The target is the sodium/calcium exchanger regulatory protein 1-like protein from Branchiostoma, and the binder is a nanobody. Every structure and every effect described here is inferred from a structure prediction model's view of the interface; nothing is measured.

Target, numbered sequentially: MAGNNIAGKWKLHHNEGFEEFLEEMGAPYLARKAVGKSHPTQEIVINGDHVTIKFISMLMTREINFTIGQEFETEWSGQKNKAMARWEDGKLVMTETGARGKSTTSRYVDEDGMLQMVITSPKGLVCKRVFKKK

Starting nanobody, numbered sequentially: QVQLVESGGGLVQAGGSLRLSCAASGFTVRNVAMYWYRQAPGKEREWVAAISGSGGSTRYADSVKGRFTISRDNAKNTVYLQMNSLKPEDTAVYYCNVYDANGFSRPDSYWGQGTQVTVSA

Computed backbone of the complex, before any changes:
Amino acid sequence: MAGNNIAGKWKLHHNEGFEEFLEEMGAPYLARKAVGKSHPTQEIVINGDHVTIKFISMLMTREINFTIGQEFETEWSGQKNKAMARWEDGKLVMTETGARGKSTTSRYVDEDGMLQMVITSPKGLVCKRVFKKK
Amino acid sequence: QVQLVESGGGLVQAGGSLRLSCAASGFTVRNVAMYWYRQAPGKEREWVAAISGSGGSTRYADSVKGRFTISRDNAKNTVYLQMNSLKPEDTAVYYCNVYDANGFSRPDSYWGQGTQVTVSA
Repeated sequence: MAGNNIAGKWKLHHNEGFEEFLEEMGAPYLARKAVGKSHPTQEIVINGDHVTIKFISMLMTREINFTIGQEFETEWSGQKNKAMARWEDGKLVMTETGARGKSTTSRYVDEDGMLQMVITSPKGLVCKRVFKKK
Repeated sequence: QVQLVESGGGLVQAGGSLRLSCAASGFTVRNVAMYWYRQAPGKEREWVAAISGSGGSTRYADSVKGRFTISRDNAKNTVYLQMNSLKPEDTAVYYCNVYDANGFSRPDSYWGQGTQVTVSA
């Protein structure tokens, strides 16, 4: 049941430690305090080794496309990062390396059917974003 | 794509007033929190004001409380900063900002090009 069960449409249920992660990443105070009121949708499509992840908010839809094991580029707030994703123990694990260092994001569905998005910051902070199936 | 364009800056004497505008395109300012920041020469960019998505909540840096008012016109998709009782220390480039906390593993923010405000003694 590992791997492909992260595909689908997911709505943010809650965050754990995300404000602290945003602080490390340089987000301003009021933006950090507003995150608890935001419930974006994450849509994940998996076609063999090709993965598309789409984030949908009131602001905009953001999309990344990548192939497992192949380096790709992401861009956040004008800063380019090197990224690569692989399957590890049934989880989709993405690393992104940029000006603030390396972060790791893992995605998997837990025993309750919730999509866990676990982020480890460059300084080693661990936060979770937890999504419910739509 | 998200675009923010500030205008309304200029040269003004201390005690004067200016109104800055931030015209948004590529998204609707309705129901999205919007921010003003400023950056004086040689200093880091600092937060000035924020308005909630509903428009019912506004917040200000201590240095501008009582003098500055942030507002929004949803029909024009524009955010304003009314600046009264200006002081020389308000001299800065003023930036409009929207912040997307929706990001994957990193925060994502969008900034305008800025508008210069210069307050002479």

### Trial 1: G26→E, F27→I, Y35→N

All three mutations fall in CDR1. In the starting nanobody, which is the first parent sequence, G26 makes only slight contact with the target's L59, F27 rests against that same leucine, and Y35 lies on the target's L30.

Here the triple mutation is examined. Predicted binding to the target is essentially unaffected by it, and the parent sequence stays as it was.

I27 still covers L59, N35 shifts to the target's P28, and E26 finds no lasting partner. The binder's A50 now reaches L30. Isoleucine is nonpolar like phenylalanine, which probably explains why the L59 contact survives.

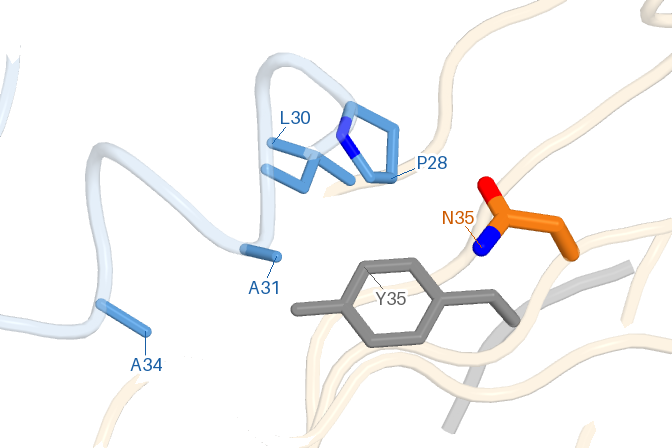
Close-up of Y35→N, with the old side chain in gray, the new one in orange and the target's P28, L30, A31 and A34 in blue. Only one of the repeated predictions is pictured each time, with dashes for its possible hydrogen bonds; a bond that most other predictions lack is treated as absent in the text.

### Trial 2: Y99→N, N102→F

Both positions are in CDR3. Y99 lies over the target's A27, P28 and A31, where a loop runs into a helix. N102 has light contact with the target's P40, F55, S57 and R129.

Variant Y99→N, N102→F, scored against the target: a predicted loss in affinity. The parent sequence is kept.

The model gives no reliable placement for either new side chain, so there are no new contacts to read. Asparagine is small and polar, and is likely a poor substitute for an aromatic ring over alanine and proline. The pair is not separated, however, and N102→F may share the cost.

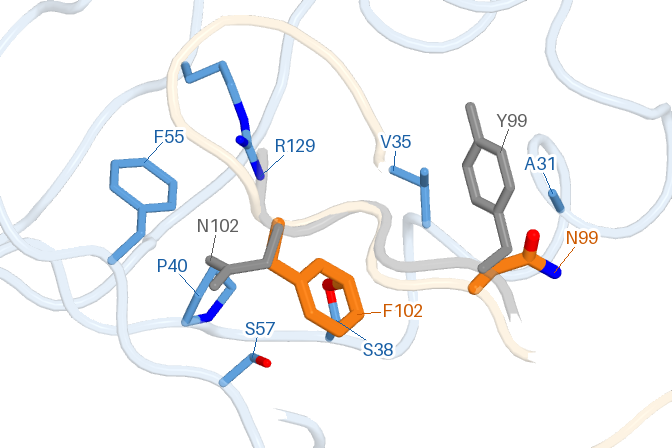
Close-up of N102→F and Y99→N with the target's A31, V35, S38, P40, F55, S57 and R129.

### Trial 3: Y99→L, R106→Q

CDR3 is changed again. Y99 covers the target's A27, P28 and A31, while R106 lies against the target's W76 and hydrogen-bonds to the target's S103.

Taken together, Y99→L and R106→Q appear to be binding-neutral in the prediction. Neither is carried forward.

L99 keeps A27 and P28 but gives up A31. Q106 stays on W76 and adds the target's M25, without the bond to S103. Elsewhere, the binder's D108 loses a hydrogen bond to the target's S77, and Y110 loses L59. Leucine is nonpolar, which probably lets it hold most of the surface that the tyrosine covered.

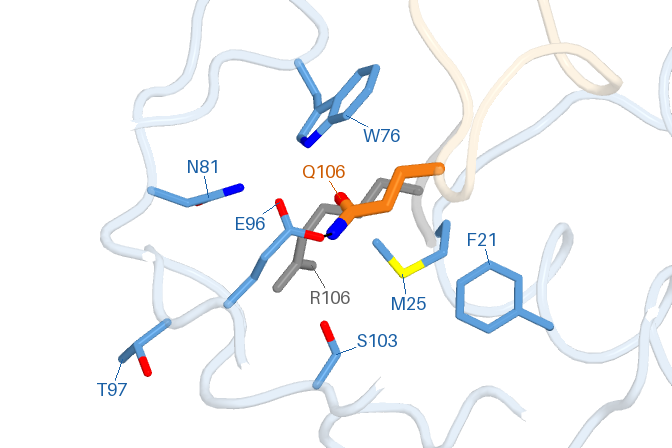
Close-up of R106→Q with the target's F21, M25, W76, N81, E96, T97 and S103.

### Trial 4: Y99→F, R106→A

The same two CDR3 positions are tested with different residues. As before, Y99 sits over the target's A27, P28 and A31, and R106 contacts W76 and S103.

The binder is altered by Y99→F and R106→A. Its predicted grip on the target is thereby kept much as it was, and so is the parent sequence.

F99 retains all three of the tyrosine's contacts, and A106 still touches W76. Around them, hydrogen bonds are exchanged: the backbone of the binder's N102 replaces that of G103 as partner to the target's R129, and the backbone of P107 bonds to S77 while D108 loses its bond there. A101 also gains contact with the target's F18. At position 99, the aromatic ring seems to matter more than the hydroxyl group.

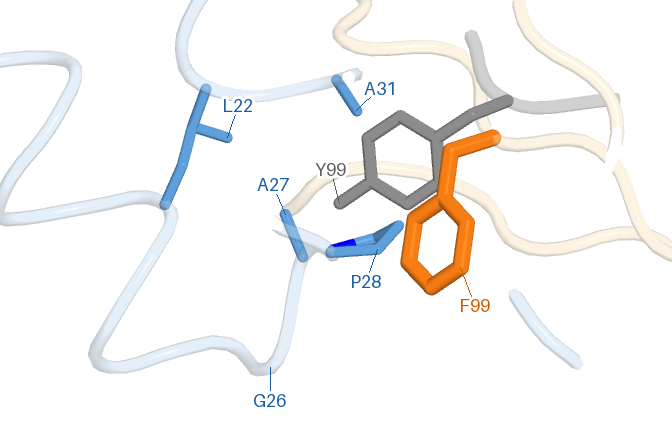
Close-up of Y99→F with the target's L22, G26, A27, P28 and A31.

### Trial 5: D100→Y, F104→M, R106→M

Three CDR3 residues change. D100 touches the target's L59. F104 is buried among the target's I53, F55, R62, I64 and W76, and R106 contacts W76 and S103.

This triple mutation probably impairs binding, according to the model. The parent sequence is retained.

No dependable pose comes with the result. One possibility is that methionine, flexible and without a ring, fills the aromatic-lined site of F104 less well. The three changes come together, so none can be blamed alone.

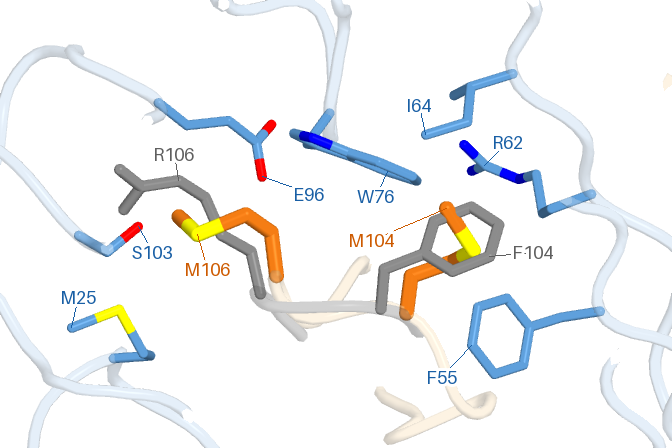
Close-up of F104→M and R106→M with the target's M25, F55, R62, I64, W76, E96 and S103.

### Trial 6: G26→V, Y35→F, G103→A

Two mutations are in CDR1 and one is in CDR3. G26 has slight contact with the target's L59, Y35 lies on L30, and the backbone of G103 hydrogen-bonds to the target's R129.

Here G26→V, Y35→F and G103→A are examined together. Predicted binding to the target is unaffected by them to any clear degree, and the parent sequence stands.

V26 remains a marginal contact. F35 moves to P28 and A31, and A103 has only light contact with F55 and R129. The binder's F104 now supplies the backbone hydrogen bond to R129, S52 reaches L30, and S54 hydrogen-bonds to the target's K37. The replacement bond to R129 may help to offset the one lost at position 103.

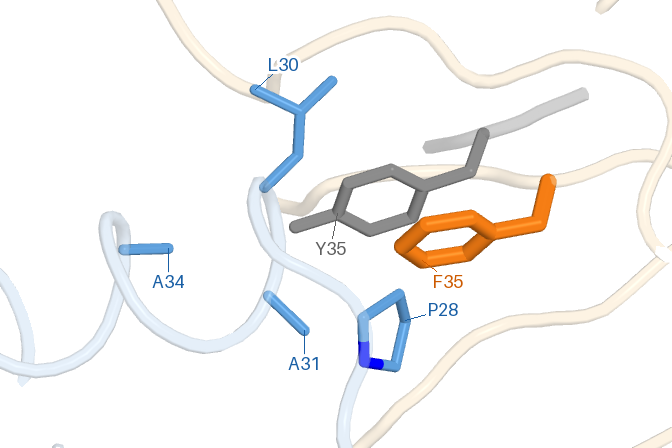
Close-up of Y35→F with the target's P28, L30, A31 and A34.

### Trial 7: V98→K, Y110→T

These positions lie at the two ends of CDR3. V98 makes slight contact with the target's L59, and Y110 covers L59 and the neighboring M60.

Variant V98→K, Y110→T, scored against the target: a large predicted loss in affinity. The parent sequence is unchanged.

The variant has no trustworthy bound arrangement. Both changes remove nonpolar character beside L59, one by adding a positive charge and the other by removing a ring, and this is a likely source of the loss. Their separate shares are unknown.

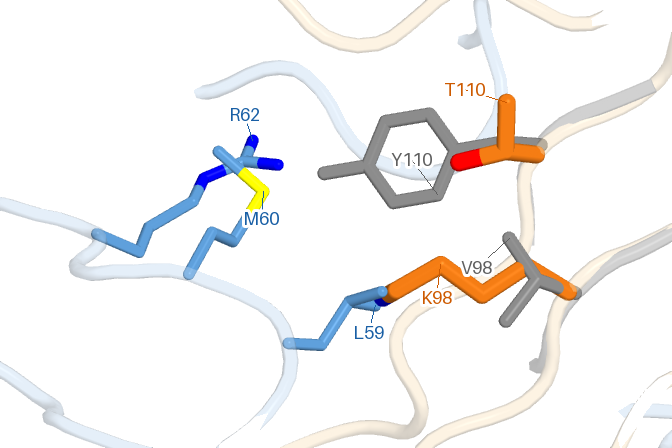
Close-up of Y110→T and V98→K, laid onto the earlier design's pose, with the target's L59, M60 and R62.

### Trial 8: D100→K, Y110→K

In CDR3, D100 touches the target's L59, and Y110 covers L59 and M60. The target's R62 lies nearby.

Taken as a pair, D100→K and Y110→K appear to disfavor binding strongly in the prediction. Neither is kept.

Again, the model does not settle on a pose. The likely difficulty is charge: two lysines bring positive groups to a region that offers nonpolar side chains and an arginine, which is itself positive.

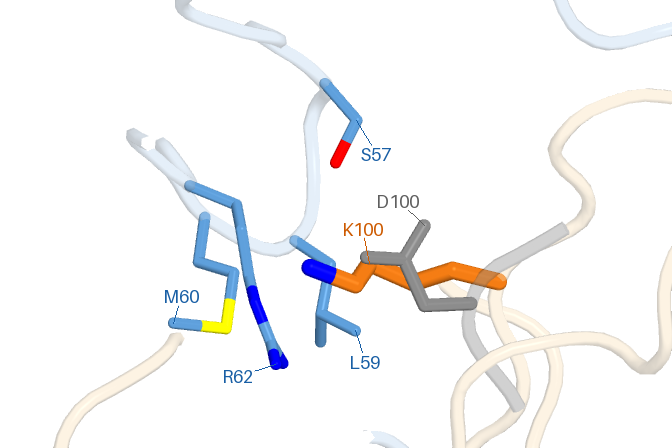
Close-up of D100→K, laid onto the earlier design's pose, with the target's S57, L59, M60 and R62.

### Trial 9: Y99→L, N102→G

Y99 again covers the target's A27, P28 and A31. N102, near the middle of CDR3, lightly touches P40, F55, S57 and R129.

The binder is altered by Y99→L and N102→G. Its grip on the target is predicted to be loosened, and the parent sequence remains in place.

No new contacts can be read with confidence. L99 is tolerated beside R106→Q in trial 3, so suspicion falls on N102→G, which removes a polar side chain altogether. That remains an inference, since N102→G is not tested alone.

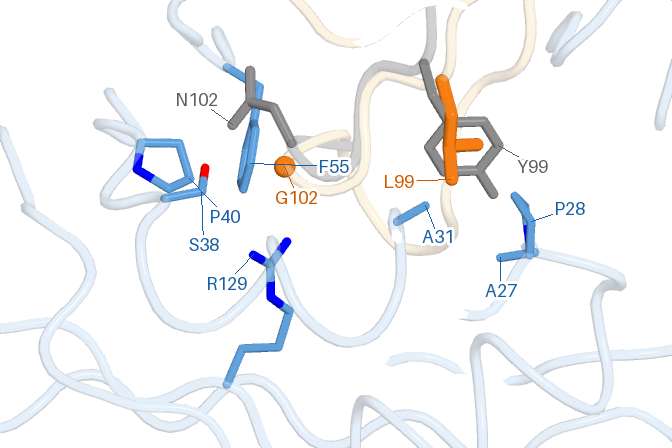
Close-up of N102→G and Y99→L with the target's A27, P28, A31, S38, P40, F55 and R129.

### Trial 10: D100→T, P107→V, S109→T

All three are CDR3 residues. D100 touches the target's L59, P107 rests on L22 and M25 of a target helix, and the backbone of S109 hydrogen-bonds to S77.

The combination probably impairs binding, by the model's estimate. The parent sequence is kept.

The new side chains have no reliable positions. Valine is as nonpolar as proline, so polarity at position 107 does not explain the result. The contacts leave the cause open.

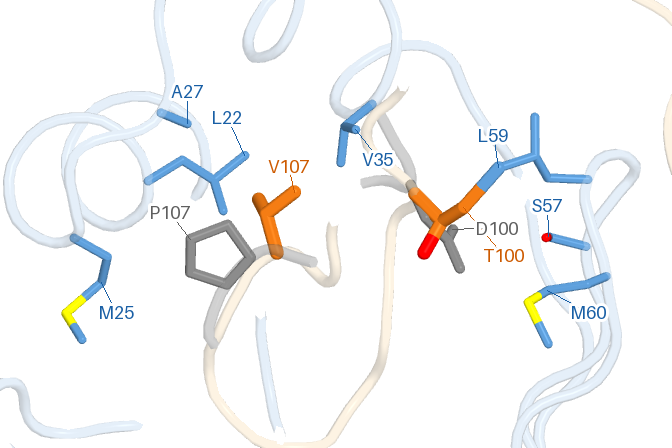
Close-up of P107→V and D100→T with the target's L22, M25, A27, V35, S57, L59 and M60.

### Trial 11: F27→Y, N102→V

F27, in CDR1, lies against the target's L59. N102, in CDR3, has its light contacts with P40, F55, S57 and R129.

Here F27→Y with N102→V is examined. Predicted binding to the target is diminished by it, and neither mutation is adopted.

The variant's pose is uncertain. Valine cannot form the side-chain hydrogen bonds open to asparagine, which may count against it near R129 and S57. The added hydroxyl group at position 27 may also contribute.

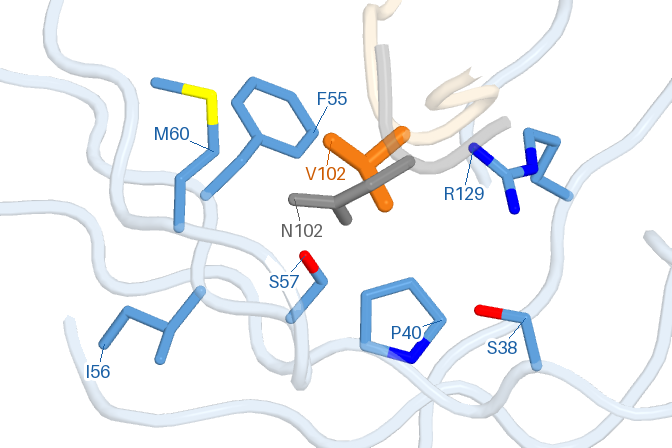
Close-up of N102→V with the target's S38, P40, F55, I56, S57, M60 and R129.

### Trial 12: F27→G, A101→W, G103→Q

F27 covers the target's L59 from CDR1. In CDR3, A101 lightly touches F18 and V35, and the backbone of G103 hydrogen-bonds to R129.

Variant F27→G, A101→W, G103→Q, scored against the target: a predicted loss in affinity. The parent sequence does not change.

No pose is clear enough to show where the new residues go. Two small CDR3 residues become large ones, and crowding is a plausible cause, though the loss of the F27 side chain could matter as well.

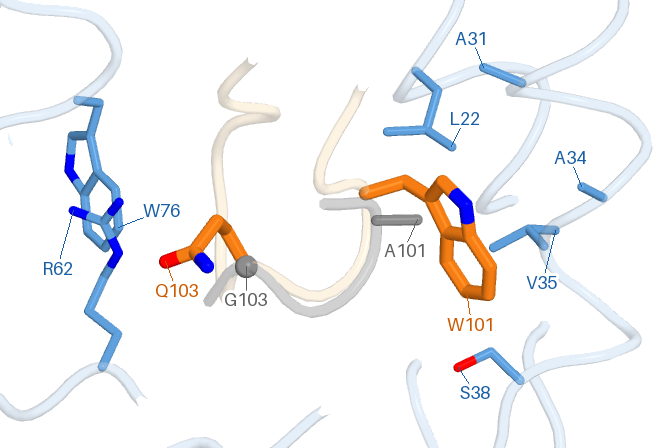
Close-up of A101→W and G103→Q with the target's L22, A31, A34, V35, S38, R62 and W76.

### Trial 13: A33→F, G103→S, F104→G

A33, in CDR1, has no lasting contact with the target. In CDR3, the backbone of G103 hydrogen-bonds to R129, and F104 is surrounded by I53, F55, R62, I64 and W76.

Taken together, A33→F, G103→S and F104→G appear to favor binding in the prediction. All three are carried forward in a new parent sequence.

F33 now meets the target's A34, and the neighboring V32 gains M58 and L59. The backbone of G104 takes over the hydrogen bond to R129, while S103 has light contact with F55, S57, R62 and W76. D108 loses its contact with W76. The added nonpolar contacts from CDR1 may compensate for the lost phenylalanine, but the three mutations are not separated.

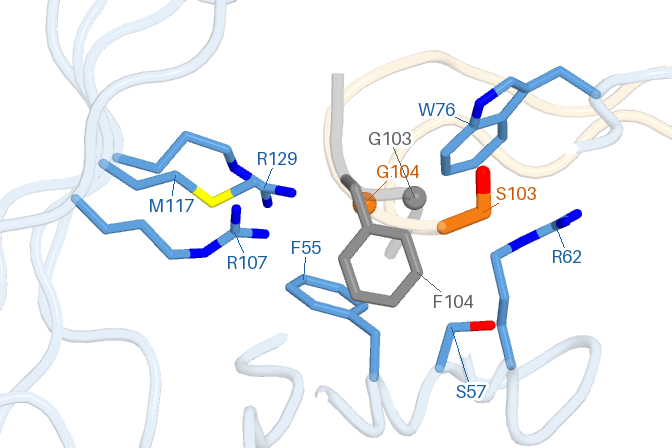
Close-up of F104→G and G103→S with the target's F55, S57, R62, W76, R107, M117 and R129.

### Trial 14: V32→Y, D108→Y

In the new parent sequence, V32 of CDR1 lies on the target's M58 and L59. D108 of CDR3 forms a salt bridge with R62, and its side chain hydrogen-bonds to the backbone of S77.

The binder is altered by V32→Y and D108→Y. Its predicted grip on the target is thereby loosened greatly, and the parent sequence is retained.

The model offers no firm pose. Tyrosine lacks the negative charge that pairs aspartate with R62, so the loss of the salt bridge is a likely cause. The share of V32→Y is unknown.

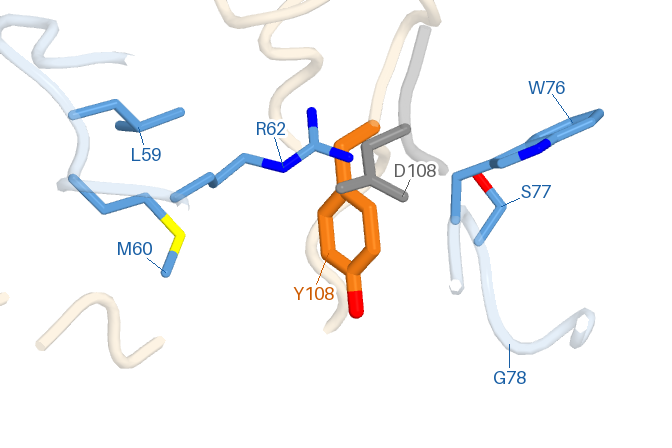
Close-up of D108→Y with the target's L59, M60, R62, W76, S77 and G78.

### Trial 15: A50→F, P107→H

A50, in CDR2, only grazes the target's L30. P107, in CDR3, lies on L22 and M25.

The pair A50→F and P107→H probably impairs binding severely, as modelled. Neither mutation is carried forward.

Neither new residue is placed with confidence. Histidine is more polar than proline and likely suits leucine and methionine less well, although the much larger side chain at position 50 may be equally at fault.

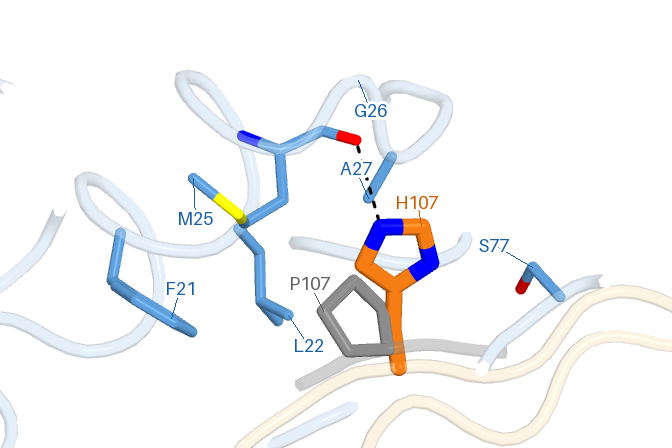
Close-up of P107→H with the target's F21, L22, M25, G26, A27 and S77.

### Trial 16: S105→P, R106→E

These CDR3 neighbors face the target's strands. S105 hydrogen-bonds to E96 and touches I119. R106 lies on W76 and hydrogen-bonds to the target's S103.

Here S105→P and R106→E are examined. Binding to the target is predicted to be greatly enhanced by them, and both join the parent sequence.

P105 now covers F55, W76 and T105. E106 contacts M25 and W76 and hydrogen-bonds to N81, although it sits close to E96, which has the same charge. The binder's Y37, W47 and A101 gain P28, L30 and F18, while Y35, A101 and N102 give up P28, L22 and P40. Nonpolar P105 probably suits F55 and W76 well, but the contacts do not show how the gain divides between the two mutations.

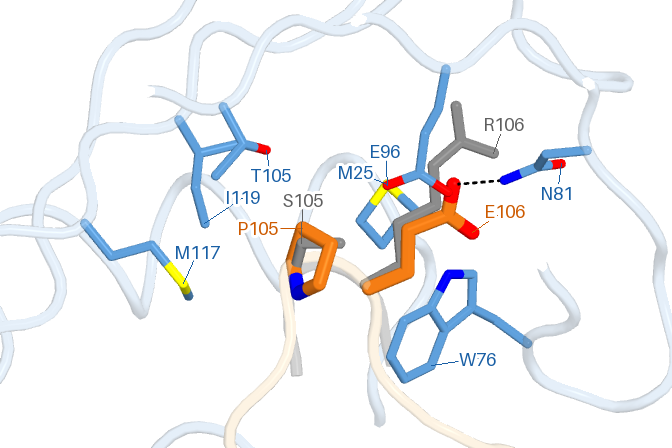
Close-up of S105→P and R106→E with the target's M25, W76, N81, E96, T105, M117 and I119.

### Trial 17: F27→M, Y99→I, S109→T

F27 of CDR1 lies on the target's L59. In CDR3, Y99 covers A27, P28 and A31, and the backbone of S109 hydrogen-bonds to S77.

Variant F27→M, Y99→I, S109→T, scored against the target: a large predicted loss in affinity. The parent sequence is unchanged.

The pose is again unreliable. Methionine and isoleucine are both nonpolar, so lost polarity match is not the answer, and the contacts do not identify a cause.

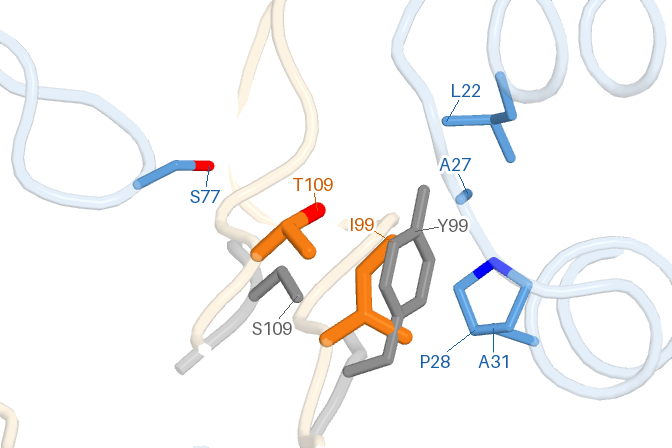
Close-up of Y99→I and S109→T with the target's L22, A27, P28, A31 and S77.

### The best design

The best predicted design is the parent sequence from trial 16. It carries A33→F, G103→S, F104→G, S105→P and R106→E, and is predicted to bind far better than the starting nanobody.

Final nanobody: QVQLVESGGGLVQAGGSLRLSCAASGFTVRNVFMYWYRQAPGKEREWVAAISGSGGSTRYADSVKGRFTISRDNAKNTVYLQMNSLKPEDTAVYYCNVYDANSGPEPDSYWGQGTQVTVSA

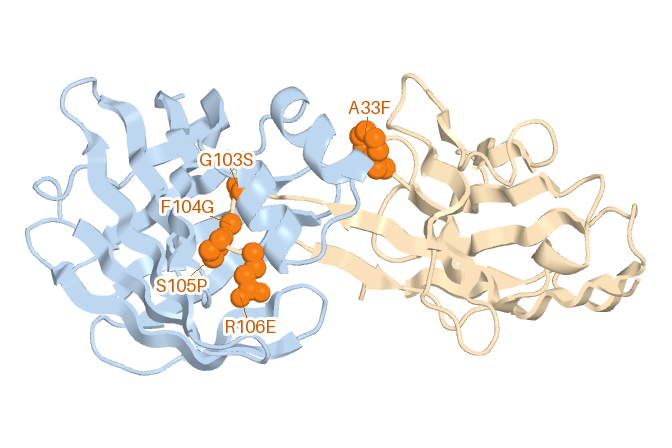
The whole final complex, with the target in pale blue, the binder in pale orange, and the side chains that differ from the start shown as orange spheres.

### What this target wants from a binder

The predictions favor a CDR3-led interface with nonpolar support from CDR1. At position 99, a broad nonpolar side chain suits A27 and P28: phenylalanine and leucine are each tolerated in at least one pairing, while asparagine and isoleucine appear only in losing combinations. Tyrosine at 110 is best kept over M60, since both variants that replace it lose heavily. Proline at 107 serves L22 and M25, and its two replacements also fall in losing sets.

Aspartate at 108 is worth preserving for its salt bridge with R62, and lysines near that arginine are best avoided. N102 also merits caution, because phenylalanine, glycine and valine there all accompany losses.

Positions 103 to 106 are more adaptable. The large F104 is not essential once glycine comes with F33 and S103, and P105 then covers F55 and W76. Position 106 tolerates glutamine or alanine, and glutamate belongs to the strongest predicted gain, despite its closeness to E96. In CDR1, nonpolar residues at 27, 32 and 33 suit L59, M58 and A34, while position 35 is forgiving. Most of these mutations are tested in company, so the lessons for single positions remain provisional.